# Mutating an antibody against D-alanyl carrier protein

The target is D-alanyl carrier protein from Tissierellia: MEEKVFEILEDICEEDLRETPDVNIFEEGFMDSLGLVRFIVEVEEQLGITLGIMELDKEVVNTPNKIIEFLNNRK

The starting antibody Fv, with each chain numbered sequentially: VH: QVQLVESGGGLVKPGGSLRLSCAASGFTFSSYDMTWIRQAPGQGLEWVSYISSSSNYIYYADSVKGRFTISRDNAKNSLFLQMNSLRVEDTAVYYCARHDIFDPTDVWGQGTTVTVSS VL: DIQMTQSPSSLSASVGDRVTITCRASQSILTFLNWYQQKPGKAPKLLIYAASTLQSGVPSRFSGSGSGTDFTLTISSLQPEDFATYYCQQFGIGNQFTFGQGTRLEIK

Modelled complex:
């Protein structure tokens, strides 16, 4: 799972996030609202995890590591 | 309070140019993505363009690609739409709107009218 | 490009009627769908976002449902102030914000 999440995030953000997995991708401008929509779509298609937009919080789920932790806590 | 105000509309001949402005007040403009949406006389709504808060991501409807350029100046709380090579079908009321998927606050301006006619 | 098709294009109804408007996407948009109300000479007003979440200050007679490609806006008991044009909008799929063509709701 973690490797696939990095692949999806790096494709959307166009940044090498593996070296900076605690970077805030929204504050750095690597991700925007449309990028997040695309992330939700790719996570459902590639990982089979269904996310609603109301389940995400930009102030909490804002680094690669926090995103991975959030997804790991879902079944 | 929270407000968006468009300006810069007018009458222009086909092939001409106009620049629309949108002044924001009452909120932290630099934290929000912004869009332009238009409505031709007697017609429905048509999305035109989108710009992220940092300007890192910009998208256009196919009908305006290569002719329109969206930009913003966060220091001046302003959004812009540069419209070049205008066509009669670009005749519409143009709205600026605040966009944020995480905060579903919907704020629209009052619109500014663009008329493209010989 | 994603196309959004509303049905019907217009309808006439009486105060107190239950009204249903549908919106169909040309491909799945999950729940990324908004509904707007627009009165003549005014900017649109957001009613429902994320397919079914009612915007703050919108009367509870408005409701939305659906996911994937088929969505419905329902007004349970039509009021005089509800005569307007209604638009659906897909929200961000394919880096676009496509609107349906609109549904005009008129007094009978």
């Amino acid at each position: 799972m973690e490797e696939k999440v990095f692949e999806i995030l790096e494709d959307i953000c166009e940044e090498d996030l593996r070296e900076t997995p605690d970077v805030n991708i929204f504050e750095e401008g690597f991700m925007d609202s449309l990028g997040l929509v695309r992330f939700i779509v790719e996570v459902e298609e590639q990982l089979g995890i269904t996310l609603g937009i109301m389940e995400l919080d930009k102030e909490v789920v804002n680094t690669p590591n926090k995103i991975i932790e959030f997804l790991n806590n879902r079944k | 309070q929270v407000q968006l105000v468009e300006s810069g509309g007018g009458l222009v001949k086909p092939g001409g140019s106009l620049r629309l402005s949108c002044a924001a007040s009452g909120f932290t403009f630099s934290s929000y993505d912004m869009t332009w949406i238009r409505q031709a006389p007697g017609q429905g709504l048509e999305w035109v363009s989108y710009i992220s808060s940092s300007s890192n991501y910009i998208y256009y409807a196919d009908s305006v690609k290569g002719r329109f350029t969206i930009s913003r100046d966060n220091a001046k709380n302003s959004l812009f739409l540069q419209m070049n090579s205008l066509r009669v079908e670009d005749t519409a009321v143009y709205y600026c709107a605040r966009h944020d998927i995480f905060d579903p606050t919907d704020v629209w301006g009052q619109g500014t009218t663009v008329t493209v006619s010989s | 490009d994603i196309q959004m098709t509303q049905s019907p294009s217009s309808l006439s109804a009486s105060v107190g009627d239950r009204v249903t408007i549908t919106c169909r996407a040309s491909q799945s948009i999950l729940t990324f769908l908004n509904w707007y109300q627009q009165k003549p000479g005014k900017a649109p007003k957001l009613l429902i976002y994320a397919a079914s979440t009612l915007q703050s200050g919108v009367p509870s007679r408005f409701s939305g449902s659906g996911s994937g490609t088929d969505f419905t806006l329902t007004i349970s008991s039509l009021q005089p102030e509800d005569f307007a044009t209604y638009y659906c909008q897909q929200f961000g799929i394919g880096n676009q914000f496509t609107f349906g063509q609109g549904t005009r709701l008129e007094i009978k």

All structures and binding outcomes here are computed predictions, untested by experiment.

## Step 1: light-chain G92S and I93P

Q: Is the light-chain G92S and I93P variant an improvement over the starting design?

A: No, it is predicted to be a step backward. Light-chain Pro93 presses against target Val37, Arg38 and Val41, where Ile93 only grazes the valines, and Ser92 adds little. However, heavy-chain Tyr50 and Tyr57 lose hydrogen bonds to target Asp32 and the Phe30 backbone, which may outweigh a new bond from heavy-chain Ser52.

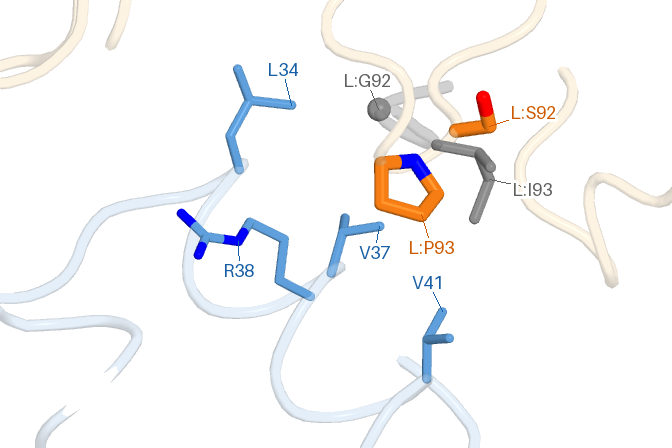
Light-chain G92S and I93P near target Leu34, Val37, Arg38 and Val41, with old side chains gray, new ones orange and target residues blue. Dashes in these pictures mark polar contacts in a single prediction; only those that persist from model to model count as bonds in the text.

## Step 2: heavy-chain S52Q, light-chain L30V

Q: After heavy-chain S52Q and light-chain L30V, how well does the antibody bind?

A: Probably less well, the prediction says. In the incumbent, heavy-chain Ser52 sits against target Asp32, and light-chain Leu30 against target Val41. The variant cannot be placed reliably, so contacts cannot explain the decline.

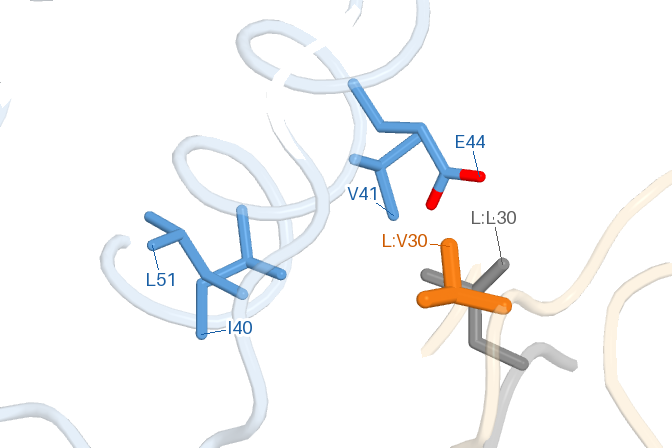
Light-chain L30V beside target Ile40, Val41 and Glu44.

## Step 3: light-chain F97W

Q: Would light-chain F97W be worth keeping?

A: No, predicted binding declines. Light-chain Phe97 rests on target Leu34. Tryptophan may be too bulky here, though the variant's modelled position is too uncertain to tell.

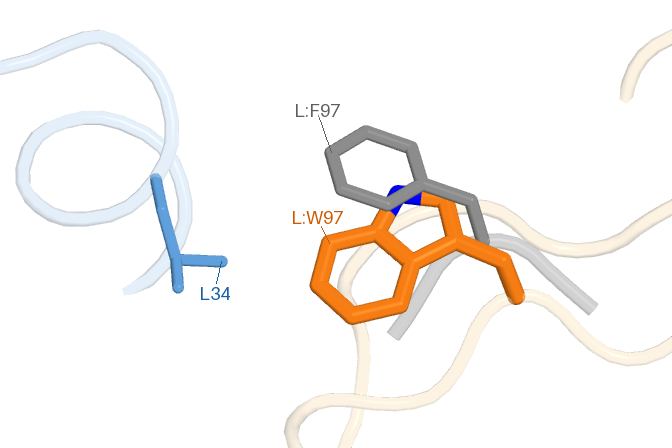
Light-chain F97W beside target Leu34.

## Step 4: heavy-chain Y50G, S54K and N56S

Q: Do heavy-chain Y50G, S54K and N56S improve on the incumbent?

A: Yes, predicted binding improves, and all three are carried forward. In CDR-H2, Lys54 lies against target Glu27 and Gly29, where serine only brushes Gly29. Heavy-chain Ser56 preserves the hydrogen bond to that glycine's backbone. Heavy-chain Gly50 gives up tyrosine's contacts with target Asp32 and Leu34, while heavy-chain Tyr59 takes over bonding to the aspartate. Lysine's reach and charge may help, but no mutation earns the credit alone.

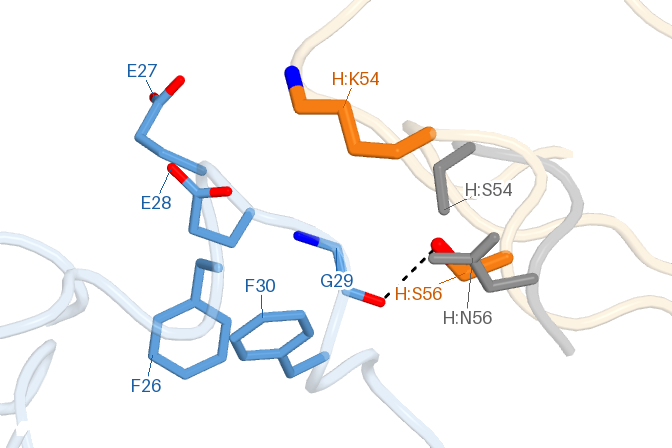
Heavy-chain S54K and N56S along target Phe26 through Phe30.

## Step 5: heavy-chain K54L

Q: How well does the antibody bind after heavy-chain K54L?

A: Probably about as well, by prediction, so lysine stays. Leucine skims target Phe26 through Gly29, replacing lysine's firmer contact with Glu27 and Gly29. This suggests that positive charge is not essential here.

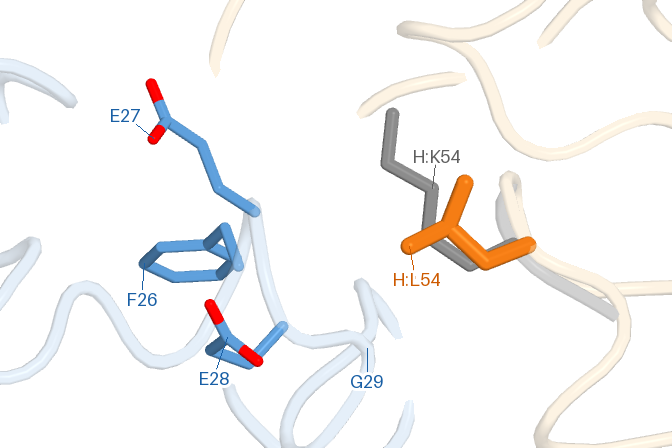
Heavy-chain K54L near target Phe26 through Gly29.

## Step 6: heavy-chain Y57R, light-chain F97R

Q: If heavy-chain Y57R and light-chain F97R were adopted, would they be worth keeping?

A: No, modelled binding falls. Heavy-chain Arg57 hydrogen-bonds to the backbone of target Ile12, Cys13 and Phe30, but loses tyrosine's packing against Phe30 and Met31. Light-chain Arg97 trades contact with target Leu34 for a bond to Ser33. The added polar contacts apparently do not repay the loss of two aromatic rings.

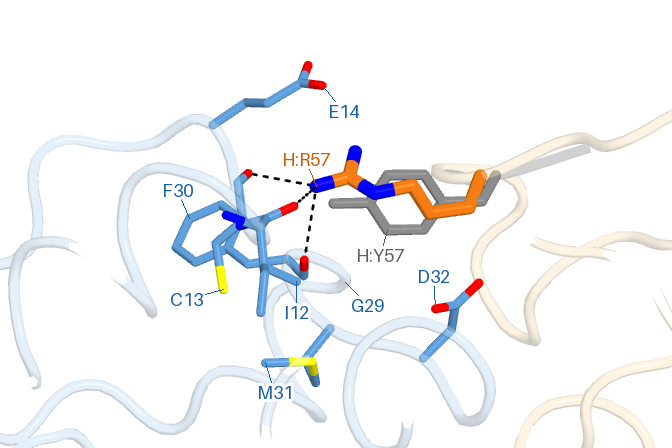
Heavy-chain Y57R near target Ile12, Cys13, Phe30 and Asp32.

## Step 7: heavy-chain H99F

Q: Is heavy-chain H99F an improvement over the incumbent?

A: Yes, a large predicted improvement, and it becomes the incumbent. In CDR-H3, Phe99 settles against target Ser33, which histidine scarcely reaches. Light-chain Leu30 and Phe91 gain contact with target Val41 and Val37 respectively, and heavy-chain Tyr57 bonds to the target's Ile12 backbone. The losses include a salt bridge between heavy-chain Asp100 and target Lys58. The larger, nonpolar ring may seat the whole interface better.

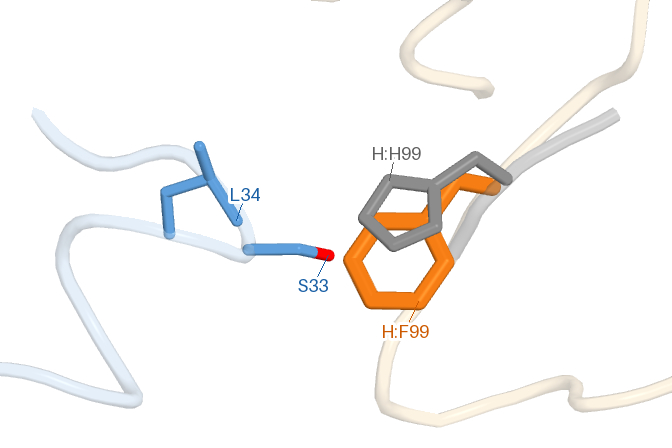
Heavy-chain H99F beside target Ser33 and Leu34.

## Step 8: light-chain F91R

Q: After light-chain F91R, how well does the antibody bind?

A: It is expected to bind far less well. Light-chain Phe91 covers target Val37 and Ile53, whereas arginine merely grazes Val37. A charged group probably suits this hydrophobic patch poorly, and recovering the salt bridge to target Lys58 does not compensate.

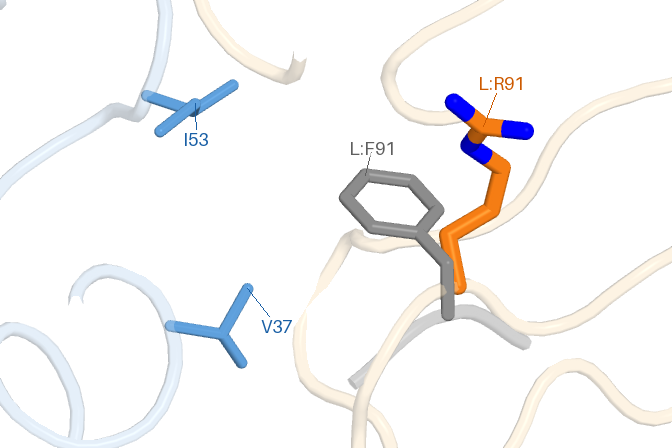
Light-chain F91R facing target Val37 and Ile53.

## Step 9: heavy-chain Y57F, light-chain F32L

Q: Are heavy-chain Y57F and light-chain F32L worth adopting?

A: No, computed binding weakens. Lacking the hydroxyl, heavy-chain Phe57 still packs but loses hydrogen bonds to the backbone of target Ile12, Cys13 and Phe30. Light-chain Leu32 keeps target Val37 and Ile53 but misses Ile40. Either loss could contribute.

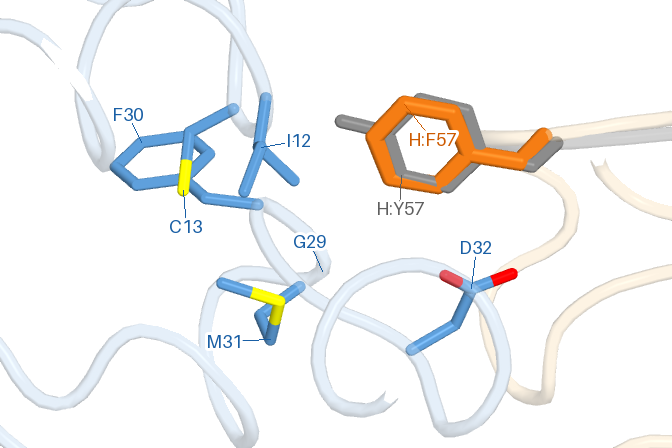
Heavy-chain Y57F near target Ile12, Cys13 and Phe30.

## Step 10: heavy-chain D33E and G50Y

Q: Does the heavy-chain D33E and G50Y variant beat the incumbent?

A: Yes, it is a predicted improvement, and both mutations are kept. Heavy-chain Glu33 retains aspartate's bond to the backbone of target Ser33 and adds a side-chain bond and packing, though its negative charge stays near target Asp32. Restored heavy-chain Tyr50 bonds to that aspartate in place of Tyr59 and leans on target Leu34. Both plausibly help, but their shares are unknown.

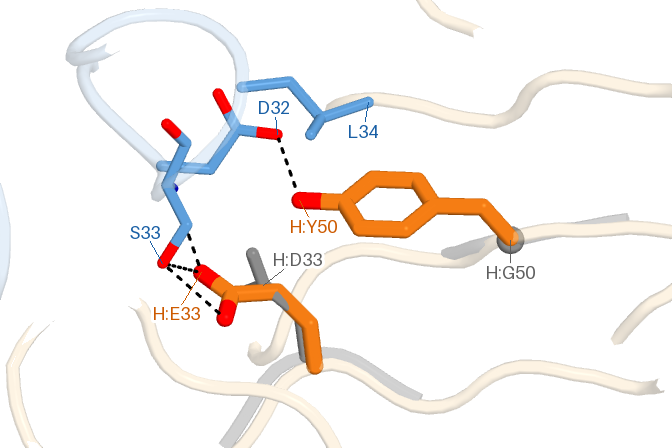
Heavy-chain D33E and G50Y around target Asp32, Ser33 and Leu34.

## Step 11: heavy-chain S52G and Y57R

Q: How does binding fare after heavy-chain S52G and Y57R?

A: It probably weakens, according to the prediction. Heavy-chain Arg57 keeps the backbone bonds and forms a salt bridge with target Asp32, but no longer lies against Phe30. Heavy-chain Gly52 loses most of serine's contact with that aspartate. Close fit may matter more here than charge pairing.

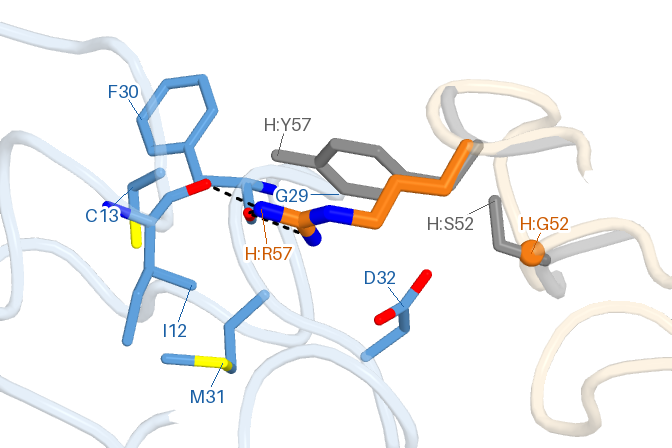
Heavy-chain S52G and Y57R near target Ile12, Phe30 and Asp32.

## Step 12: heavy-chain Y50I and F102Y

Q: Would heavy-chain Y50I and F102Y be worth keeping?

A: No, predicted binding drops sharply. Heavy-chain Ile50 cannot bond to target Asp32 and hardly reaches Leu34. Heavy-chain Phe102 nestles among target Phe26, Leu36, Leu56, Asp57, Lys58 and Val61. Tyrosine gains a bond to the Leu56 backbone but loses Phe26, Asp57 and Val61. Its hydroxyl may fit this largely nonpolar pocket poorly, although neither mutation is tested alone.

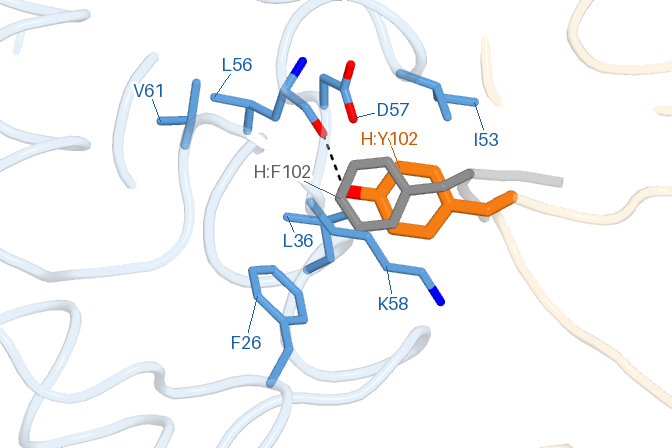
Heavy-chain F102Y among target Phe26, Leu36, Leu56 and Val61.

## Step 13: light-chain F32I

Q: Is light-chain F32I an improvement over the incumbent?

A: No, it is predicted to be on par, and phenylalanine stays. Isoleucine holds target Val37 and Ile53 but loses Ile40, perhaps offset by new contacts from light-chain Ala50 and Ile93. Leucine loses the same contact in step 9, hinting that the missing heavy-chain Tyr57 hydroxyl is the greater cost there.

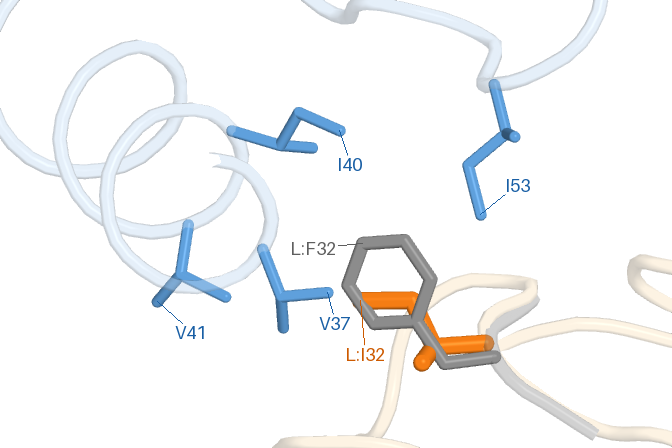
Light-chain F32I beside target Val37, Ile40 and Ile53.

## Step 14: heavy-chain I101R, light-chain L30P and F32Y

Q: After heavy-chain I101R with light-chain L30P and F32Y, how well does the antibody bind?

A: Far less well, as modelled. Heavy-chain Arg101 keeps its backbone's bond to target Ser33 but loses isoleucine's packing against Ser33, Leu36 and Ile53. Light-chain Pro30 and Tyr32 retreat from target Val41 and Ile40 respectively. The combined loss of hydrophobic contact is a likely cause.

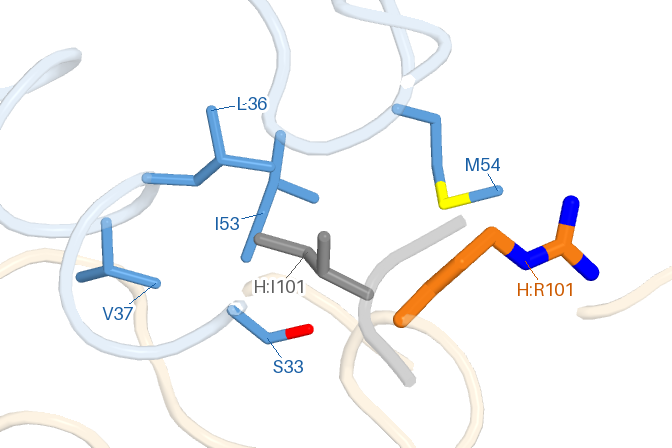
Heavy-chain I101R near target Ser33, Leu36 and Ile53.

## Step 15: light-chain L30Y

Q: If light-chain L30Y were adopted, would it be worth keeping?

A: Not especially; predicted binding barely changes, so the incumbent stands. Tyrosine keeps leucine's contact with target Val41, reaches Glu44 and hydrogen-bonds to Glu45. The contacts do not explain why these additions bring no gain.

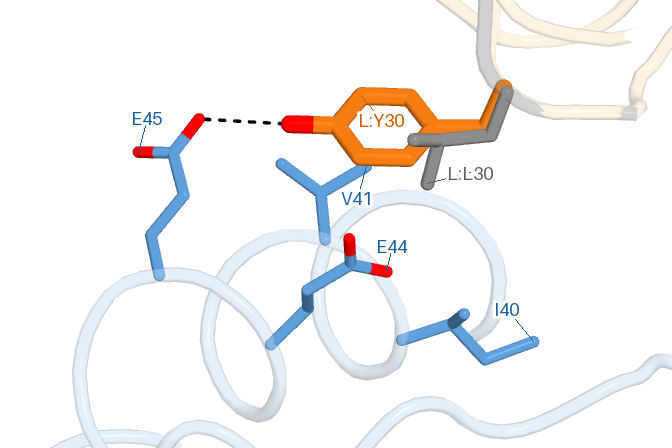
Light-chain L30Y beside target Val41, Glu44 and Glu45.

## What this target wants from a binder

The best design comes from step 10 and is predicted to bind far better than the start. It carries heavy-chain D33E, S54K, N56S and H99F, with Tyr50 restored and the light chain unchanged.

Its sequence: VH: QVQLVESGGGLVKPGGSLRLSCAASGFTFSSYEMTWIRQAPGQGLEWVSYISSKSSYIYYADSVKGRFTISRDNAKNSLFLQMNSLRVEDTAVYYCARFDIFDPTDVWGQGTTVTVSS VL: DIQMTQSPSSLSASVGDRVTITCRASQSILTFLNWYQQKPGKAPKLLIYAASTLQSGVPSRFSGSGSGTDFTLTISSLQPEDFATYYCQQFGIGNQFTFGQGTRLEIK

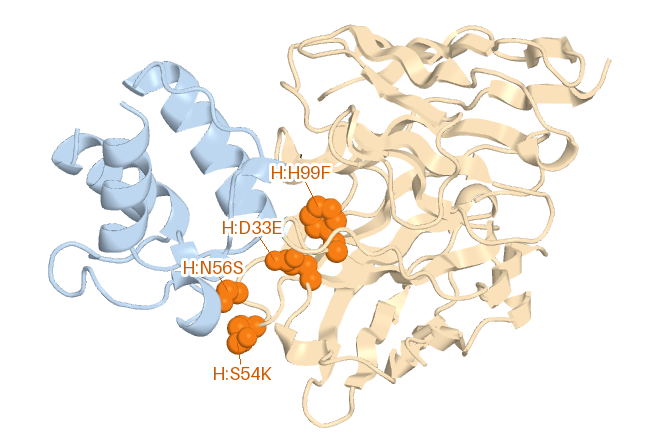
The final complex, with the target pale blue, the antibody pale orange and side chains that differ from the start as orange spheres.

Around target Asp32, Ser33 and Leu34, the predictions favor close packing supported by hydrogen bonds. Heavy-chain Phe99 has the clearest support, followed by the pairing of heavy-chain Glu33 and Tyr50. They also favor keeping heavy-chain Ser52, light-chain Phe97, and heavy-chain Tyr57, which offers target Phe30 both a ring and a hydroxyl.

On the target's hydrophobic surface, including Leu36, Val37, Ile53 and Leu56, they favor nonpolar side chains: light-chain Phe91 and, judging from combined mutations, heavy-chain Ile101 and Phe102. Heavy-chain position 54 and light-chain positions 30 and 32 tolerate some variation. The main thing to avoid is replacing an aromatic or aliphatic contact with arginine, since every variant that does so is predicted to bind less well, even when it gains hydrogen bonds or a salt bridge.